# Mutating an antibody Fv against a DUF5348 protein

A tryptophan on a helix marks this site on a DUF5348 domain-containing protein from Verrucomicrobiae. Every structure and outcome here reflects a model's prediction, and none came from an experiment.

Target: MNRKRLKRRNFSFMWDELIHLDDGSLWRLADPEGSHHDVTWWQSGESVDLERHGAGLVLHNRERREDVPIVAAVEPKLELAA

Starting Fv: VH: DVQLQESGPSLVKPSQTLSLTCSVTGDSVSHLVWSWIRKFPGNRLEYMGYVNPSGKINYNPSLKSRISITRDTSKNQYYLDLNSVTTEDTATYYCANKKYKYWGQGTLVTVSA VL: DIVLTQSPATLSVTPGNSVSLSCRASQSINQQFHWYQQKSHESPRLLIKAAYLLVSGIPSRFSGSGSGTDFTLSINSVETEDFGMYFCQQSSHSLLTFGGGTKLEIK

Predicted complex (target, then binder):
């Protein structure tokens, strides 16, 4: 599989399938049923690589050797109060 | 399927080292996170520690001065050493992995003079 | 340390009735939270992962809900095989902790 490391960052936390890295970047799980549970065990400060795997993006946790498919987060529009 | 099996002595004297082995089949000990958990009399569970594939260790701070977790990839085993045991270390010891989907059967270790 | 407080400590139920088990965290842990069942003479069994995800092979009468600090395990129409201990566990903090357990017993 063709893999290319793009950036190295630290995991900060995940909230509602939205992953926050230490540089402020936001990433959404591409396969939440397959990867959500794994990320619920990641700890703040663990080293991750943002990688391209073919046409897709992956966060690679270097400490756990776990790959999590991701997409760039598009900030959801704030829903107006009814 | 992954299978885990604890082995080691069932009786250890106070002040000695408790040494346990977890034998793994169905997956590689070098490729996953491997953990030790224990259950005290009275049903309290305690996380003890784990080793990452990178070799990085995480230990429960209350055990940090006494605990060692190591692995042997050629035997596909990982180990728990707990030094200077007291009767308060009497518990059933479990190996576990894949975010605790897989558990060994547990081994009761009694610490008694 | 994140303390998980399970309530009630013991829950007596007649088979066929539904129950809810509570676990409260001392600080917010989002959905970094898991439920286990342990029957007599068995190893713990993962039931619910990430607060709400049912593990493959676990009966659909089990469900989990909650986030932040308040979490609930629900069992719809309890069966005789469901009696035993239930533990919650958090993975949000590097010191992983379990709740003290709820014993589910026949009424």
């Amino acid at each position: 599989m063709n893999r290319k490391r793009l950036k190295r960052r630290n995991f900060s936390f995940m909230w509602d399938e939205l992953i926050h890295l230490d540089d402020g970047s936001l990433w959404r799980l591409a396969d939440p049923e397959g990867s959500h549970h794994d990320v619920t065990w990641w700890q703040s400060g663990e080293s991750v690589d943002l990688e391209r795997h073919g046409a897709g993006l992956v966060l690679h946790n270097r400490e756990r050797r776990e790959d999590v498919p991701i997409v760039a987060a598009v900030e959801p529009k704030l829903e107006l109060a009814a | 399927d992954v299978q885990l099996q604890e082995s080691g002595p069932s009786l250890v004297k106070p002040s000695q080292t408790l040494s346990l082995t977890c034998s793994v089949t169905g997956d590689s000990v070098s490729h996953l996170v491997w953990s030790w958990i224990r259950k005290f009399p009275g049903n309290r569970l305690e996380y003890m520690g784990y080793v990452n594939p990178s070799g990085k260790i995480n230990y429960n701070p209350s055990l940090k001065s006494r605990i060692s977790i190591t692995r042997d990839t050629s035997k596909n085993q990982y180990y728990l050493d707990l030094n200077s045991v007291t009767t308060e270390d009497t518990a059933t010891y479990y190996c576990a992995n894949k975010k605790y989907k897989y558990w060994g059967q547990g081994t009761l270790v009694t610490v008694s003079a | 340390d994140i303390v998980l407080t399970q309530s009630p400590a013991t829950l007596s139920v007649t088979p066929g009735n539904s129950v809810s088990l509570s676990c409260r965290a001392s600080q917010s842990i989002n959905q970094q939270f898991h439920w286990y069942q342990q029957k007599s003479h068995e190893s713990p069994r993962l039931l619910i992962k990430a607060a709400y995800l049912l593990v493959s092979g676990i009966p659909s009468r089990f469900s989990g809900s909650g986030s932040g600090t308040d979490f609930t395990l629900s069992i719809n129409s309890v069966e005789t095989e469901d009696f035993g201990m239930y533990f919650c566990q958090q993975s949000s903090h590097s010191l992983l902790t379990f709740g003290g357990g709820t014993k589910l017993e026949i009424k």

Numbering runs sequentially along each chain, not by an antibody scheme. Binder positions are marked heavy or light, and unmarked residues belong to the target.

That tryptophan, W41, initially sat among heavy K99 and Y100 and light H34, Q89, S91 and L96. CDR-H2 met the target's E63–R65 stretch, while CDR-L1 reached W15. Each round mutated the incumbent, the best design so far, and was judged against it.

## Round 1: light H93E and S94Y

Making light H93E and S94Y lowered predicted binding, so the starting design stayed. In CDR-L3, light H93 had grazed Q43 and light S94 had formed a backbone hydrogen bond with it. The variant could not be placed reliably, leaving the effects of new charge and new bulk unresolved.

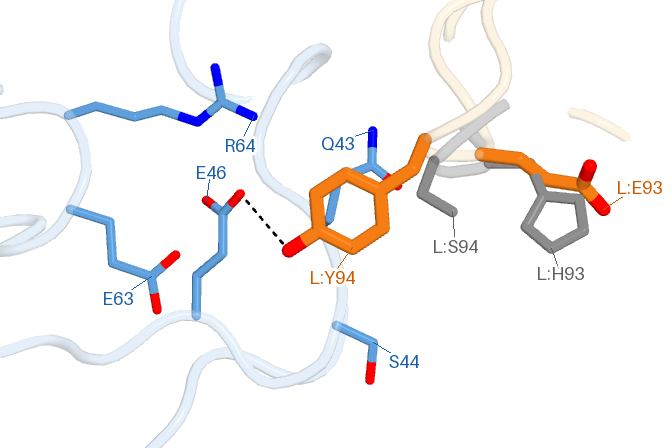
Light H93E and S94Y near target Q43, E63 and R64, with old side chains gray, new ones orange and target residues blue. Each close-up shows one of several predicted models, with close polar atoms joined by dashes; some don't hold up in repeat predictions, and the text doesn't count them.

## Round 2: heavy N52Y and light Q32N

Following heavy N52Y and light Q32N, predicted binding was enhanced, and the variant became the incumbent. In CDR-H2, heavy N52 had touched only E63. Tyrosine also reached E46 and R64, hydrogen-bonding to both, although heavy S54 and K56 lost contacts with E63. In CDR-L1, light N32 stayed against T40 without the glutamine's hydrogen bond. The tyrosine's reach plausibly helped, but neither mutation was tested alone.

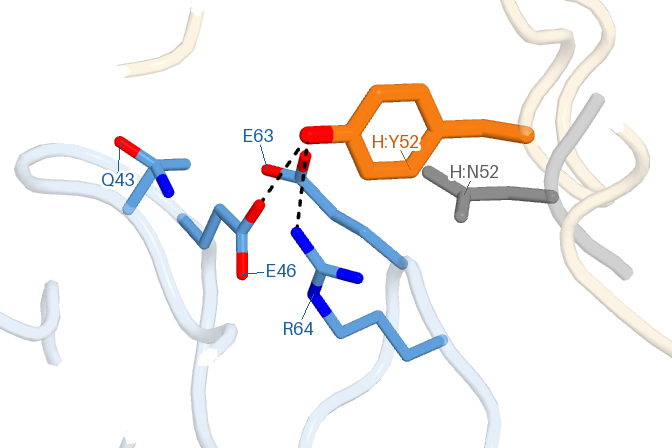
Heavy N52Y with target Q43, E46, E63 and R64.

## Round 3: heavy Y100F

The heavy Y100F variant showed better predicted binding and was carried forward. Both rings rested against W41 from CDR-H3, so the contacts did not explain the gain. Perhaps the hydroxyl had been costly to shield from water.

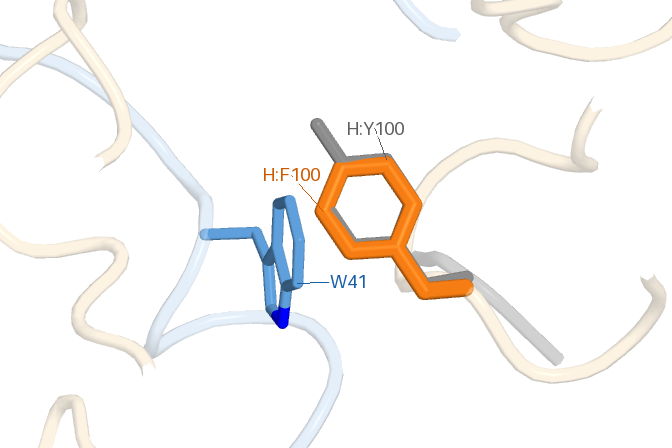
Heavy Y100F beside target W41.

## Round 4: heavy P53D and light A50T

Heavy P53D with light A50T was predicted to leave the binder about as able to bind, and the incumbent stood. Aspartate lay against R64 and R65 as proline had, forming no salt bridge. In CDR-L2, threonine added a hydrogen bond to H37, but heavy S30 and Y52 lost theirs to R65 and R64, respectively. Gains and losses may have cancelled.

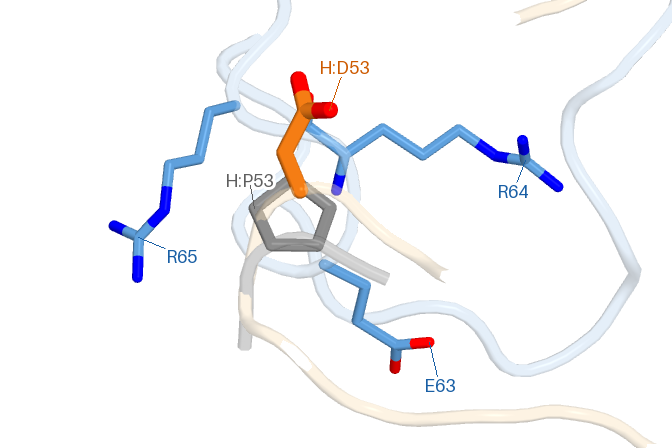
Heavy P53D with target E63, R64 and R65.

## Round 5: heavy K98L and light L96F

The predicted effect of heavy K98L and light L96F on binding was a reduction, and both were dropped. Heavy K98 had lacked a stable target contact, whereas leucine reached W41. Light F96 touched W41 as its predecessor had. The extra hydrophobic material may have crowded the tryptophan.

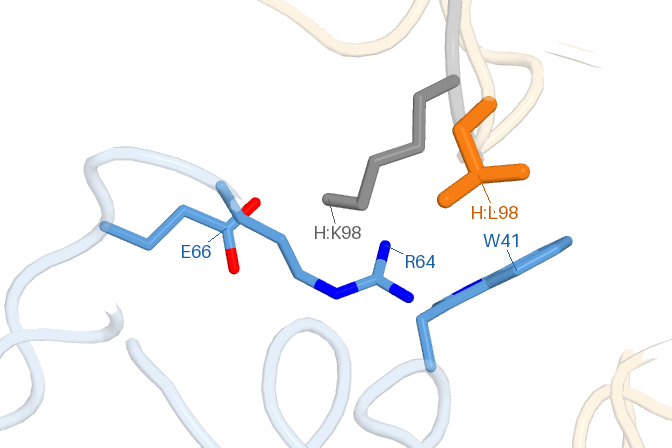
Heavy K98L with target W41, R64 and E66.

## Round 6: light S28T and S91D

With light S28T and S91D, predicted binding fell sharply, and the incumbent remained. Light S28 had made no lasting contact, but light S91 had nestled against W41 and hydrogen-bonded to T40 and Q43. No dependable pose emerged. Burying a carboxylate there seemed the likelier problem, since charges give up water reluctantly.

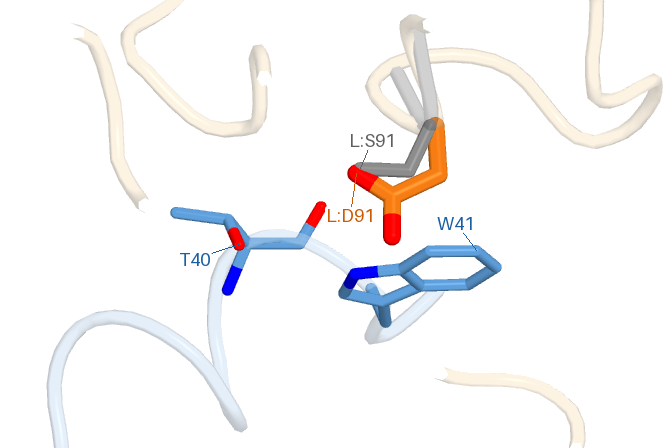
Light S91D near target T40 and W41, with the variant laid onto the earlier design's pose.

## Round 7: light N32Y and H34I

Following light N32Y and H34I, predicted binding was greatly reduced, and the pair was discarded. These CDR-L1 positions had touched T40 and W41, respectively, and the variant's placement was uncertain. Isoleucine could not reproduce histidine's hydrogen bond to W41, and tyrosine may have been too large beside T40.

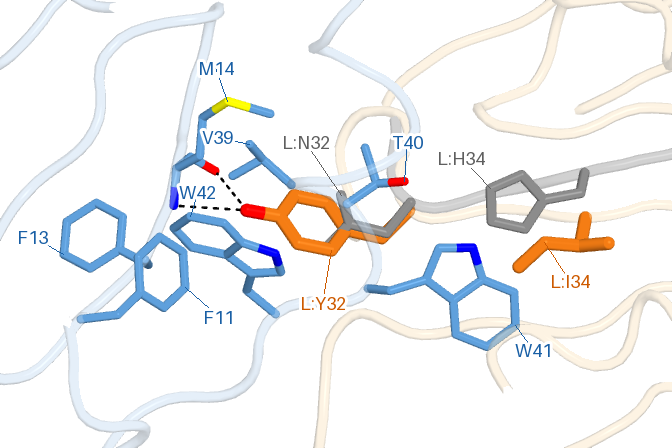
Light N32Y and H34I among target residues including M14, T40, W41 and W42.

## Round 8: light A50M and S91D

The light A50M and S91D variant showed much poorer predicted binding and was set aside. Light A50 had sat against H36 and H37, and light S91 beside T40 and W41. Again the model settled on no clear pose. Two large losses sharing light S91D cast suspicion on the aspartate, though neither isolated it.

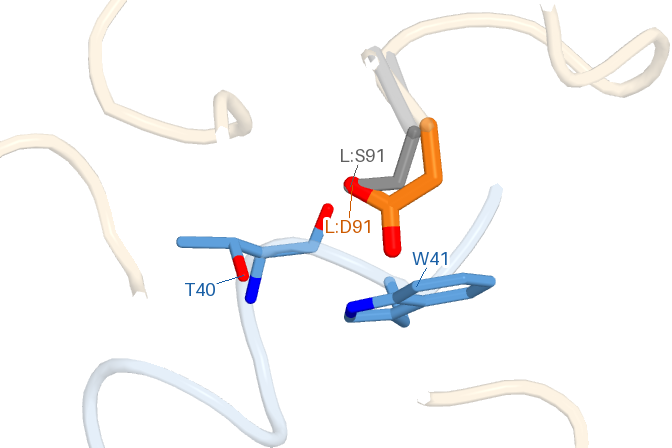
Light S91D beside target T40 and W41, with the variant superposed on the earlier design's pose.

## Round 9: light S94Y and L95P

Light S94Y with L95P was predicted to leave the binder better able to bind, making this the incumbent. Tyrosine kept contact with Q43 but lost the backbone hydrogen bond, and heavy Y50 joined the residues around W41. Proline, like leucine before it, made no consistent target contact and may have acted by shaping CDR-L3. Round 1's loss therefore did not reflect a general intolerance of light Y94.

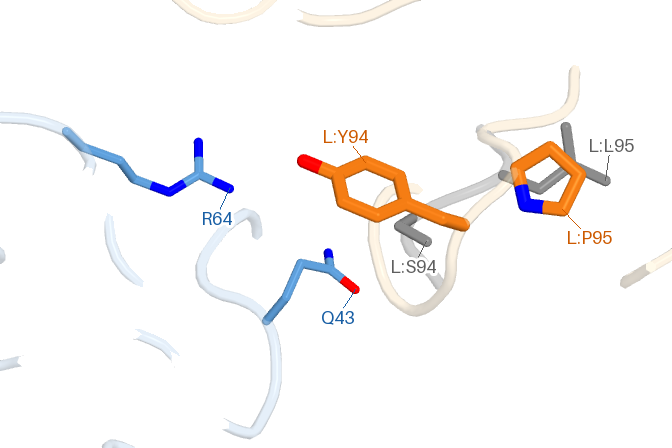
Light S94Y and L95P with target Q43 and R64.

## Round 10: heavy P53V

The predicted effect of heavy P53V on binding was roughly neutral, so proline stayed. Valine still met R64 and R65, while the position's backbone hydrogen bond moved from R65 to E63. Heavy H31 gained contact with R65, and heavy Y52 lost its bond to R64, apparently an even trade.

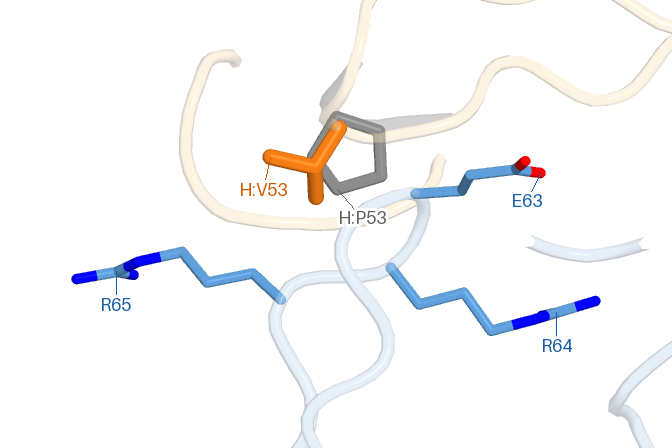
Heavy P53V with target E63, R64 and R65.

## Round 11: light H34Y

Making light H34Y sent predicted binding down steeply, and histidine was retained. Tyrosine preserved the hydrogen bond to W41 and added another to T40. However, heavy Y50 lost W41, and heavy Y52 lost its bond to R64. The longer side chain may have disturbed the wider fit, a reminder that an added hydrogen bond need not pay.

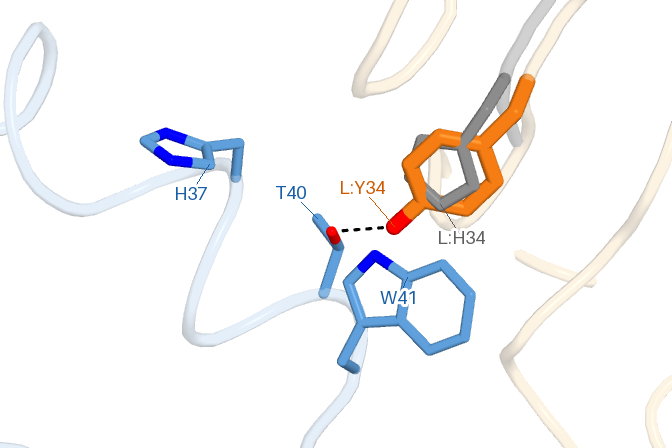
Light H34Y with target H37, T40 and W41.

## Round 12: heavy K56Y and K99W

Following heavy K56Y and K99W, predicted binding was much reduced, and neither was kept. Heavy K56 had only brushed E63, whereas heavy K99 had lain along H37 and W41 and formed salt bridges with D38 and E66. The variant had no trustworthy pose. Losing the positive charge between those acids was the more plausible cause.

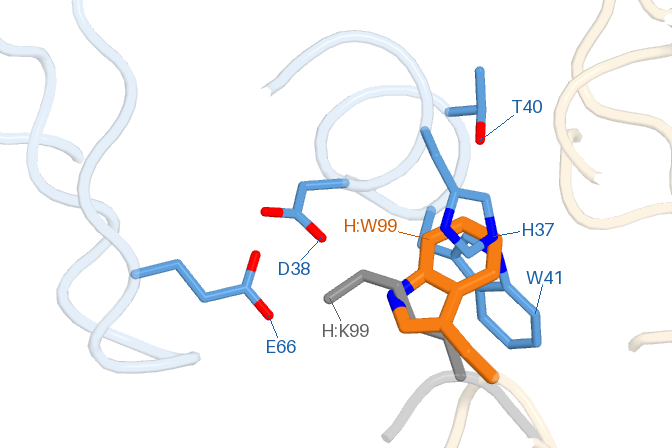
Heavy K99W near target H37, D38, W41 and E66, with the variant laid onto the earlier design's pose.

## Round 13: light S92F and Y94F

The light S92F and Y94F variant showed better predicted binding and took over as the incumbent. Light S92 had skimmed T40 and Q43, but phenylalanine reached W15. Light F94 stayed against Q43 and regained the backbone hydrogen bond. Light S28 also met W15, light N30 bonded to the D16 backbone, and heavy Y50 touched R64 as heavy Y52 lost its bond there. Covering the aromatic W15 probably helped, though the mutations were not separated.

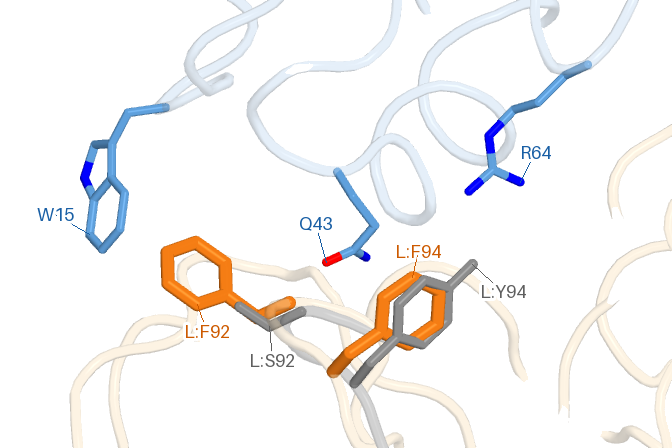
Light S92F and Y94F with target W15, Q43 and R64.

## Round 14: heavy H31S and K99R

Heavy H31S with K99R was predicted to leave the binder about as able to bind, and the incumbent held. Serine, like histidine, made only glancing contact with R64 and R65 from CDR-H1. Arginine preserved the salt bridges to D38 and E66, suggesting that either positive side chain could serve. Lysine's close approach to the like-charged R64 disappeared, but so did contacts from heavy Y50 and S54.

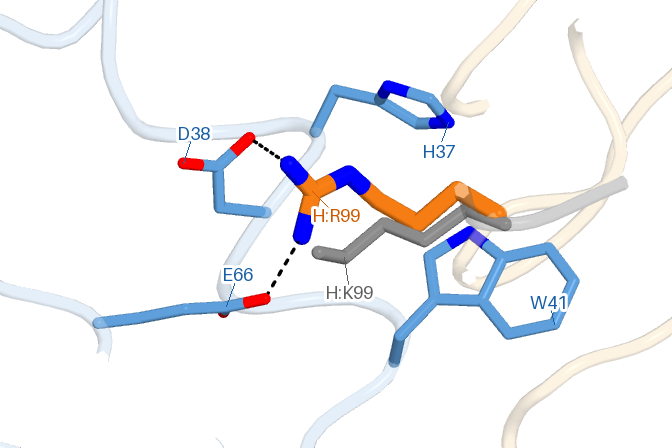
Heavy K99R with target H37, D38, W41 and E66.

## Round 15: heavy P53A

The predicted effect of heavy P53A on binding was about neutral, and it was not adopted. Alanine kept the contacts with R64 and R65 and added a backbone hydrogen bond to E63, while heavy V33 met R64. As with aspartate and valine, side-chain identity seemed to matter little here.

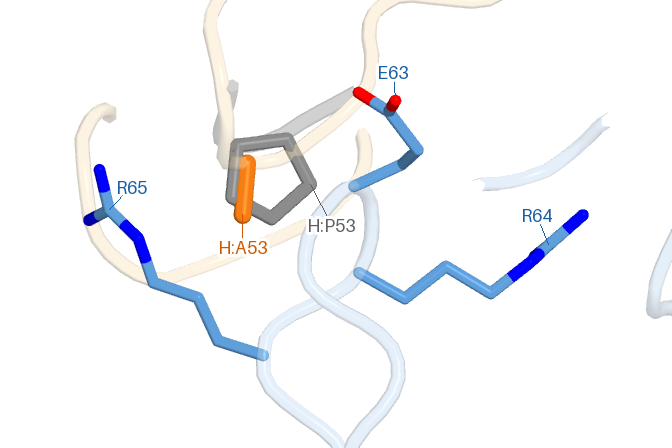
Heavy P53A with target E63, R64 and R65.

## Round 16: heavy F100Y

Making heavy F100Y lowered predicted binding, so phenylalanine remained. The restored tyrosine no longer held steadily against W41, and heavy Y50 lost R64, although heavy Y52 regained its bond there. This agreed with round 3 and suggested that the hydroxyl suited this spot poorly.

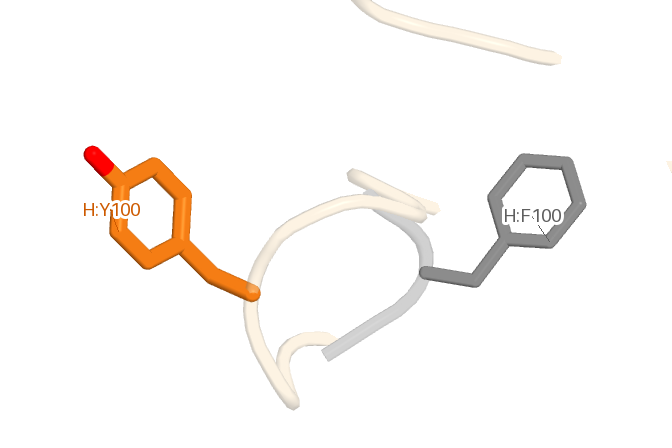
Heavy F100Y, with the old binder laid onto the new pose and no target residue near enough to draw.

## The resulting design

The round 13 design was best overall, with a confidently modelled interface and far better predicted binding than the start. It carried heavy N52Y and Y100F and light Q32N, S92F, S94F and L95P.

Final Fv: VH: DVQLQESGPSLVKPSQTLSLTCSVTGDSVSHLVWSWIRKFPGNRLEYMGYVYPSGKINYNPSLKSRISITRDTSKNQYYLDLNSVTTEDTATYYCANKKFKYWGQGTLVTVSA VL: DIVLTQSPATLSVTPGNSVSLSCRASQSINQNFHWYQQKSHESPRLLIKAAYLLVSGIPSRFSGSGSGTDFTLSINSVETEDFGMYFCQQSFHFPLTFGGGTKLEIK

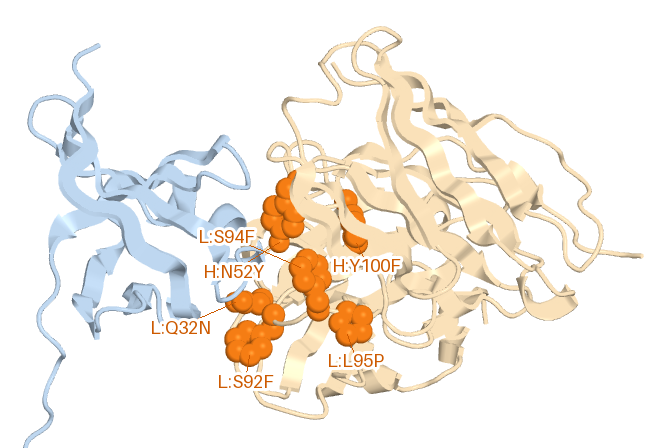
The final complex, with the target pale blue, the binder pale orange and side chains differing from the start as orange spheres.

## What this target wants

The predictions favored a close fit around W41, with phenylalanine at heavy 100, histidine at light 34, a small neutral serine at light 91 and leucine at light 96. Heavy 99 was best kept positive, facing D38 and E66.

Farther out, they favored tyrosine at heavy 52 toward E46, E63 and R64, and phenylalanines at light 92 and 94 against W15 and Q43, with proline at light 95. Those gains all came from paired mutations, so individual credit remained uncertain. Heavy 53 tolerated several small side chains.

The clearest things to avoid were tyrosines at light 34 and heavy 100. Paired mutations also argued against aspartate at light 91, tryptophan at heavy 99 and further crowding of W41.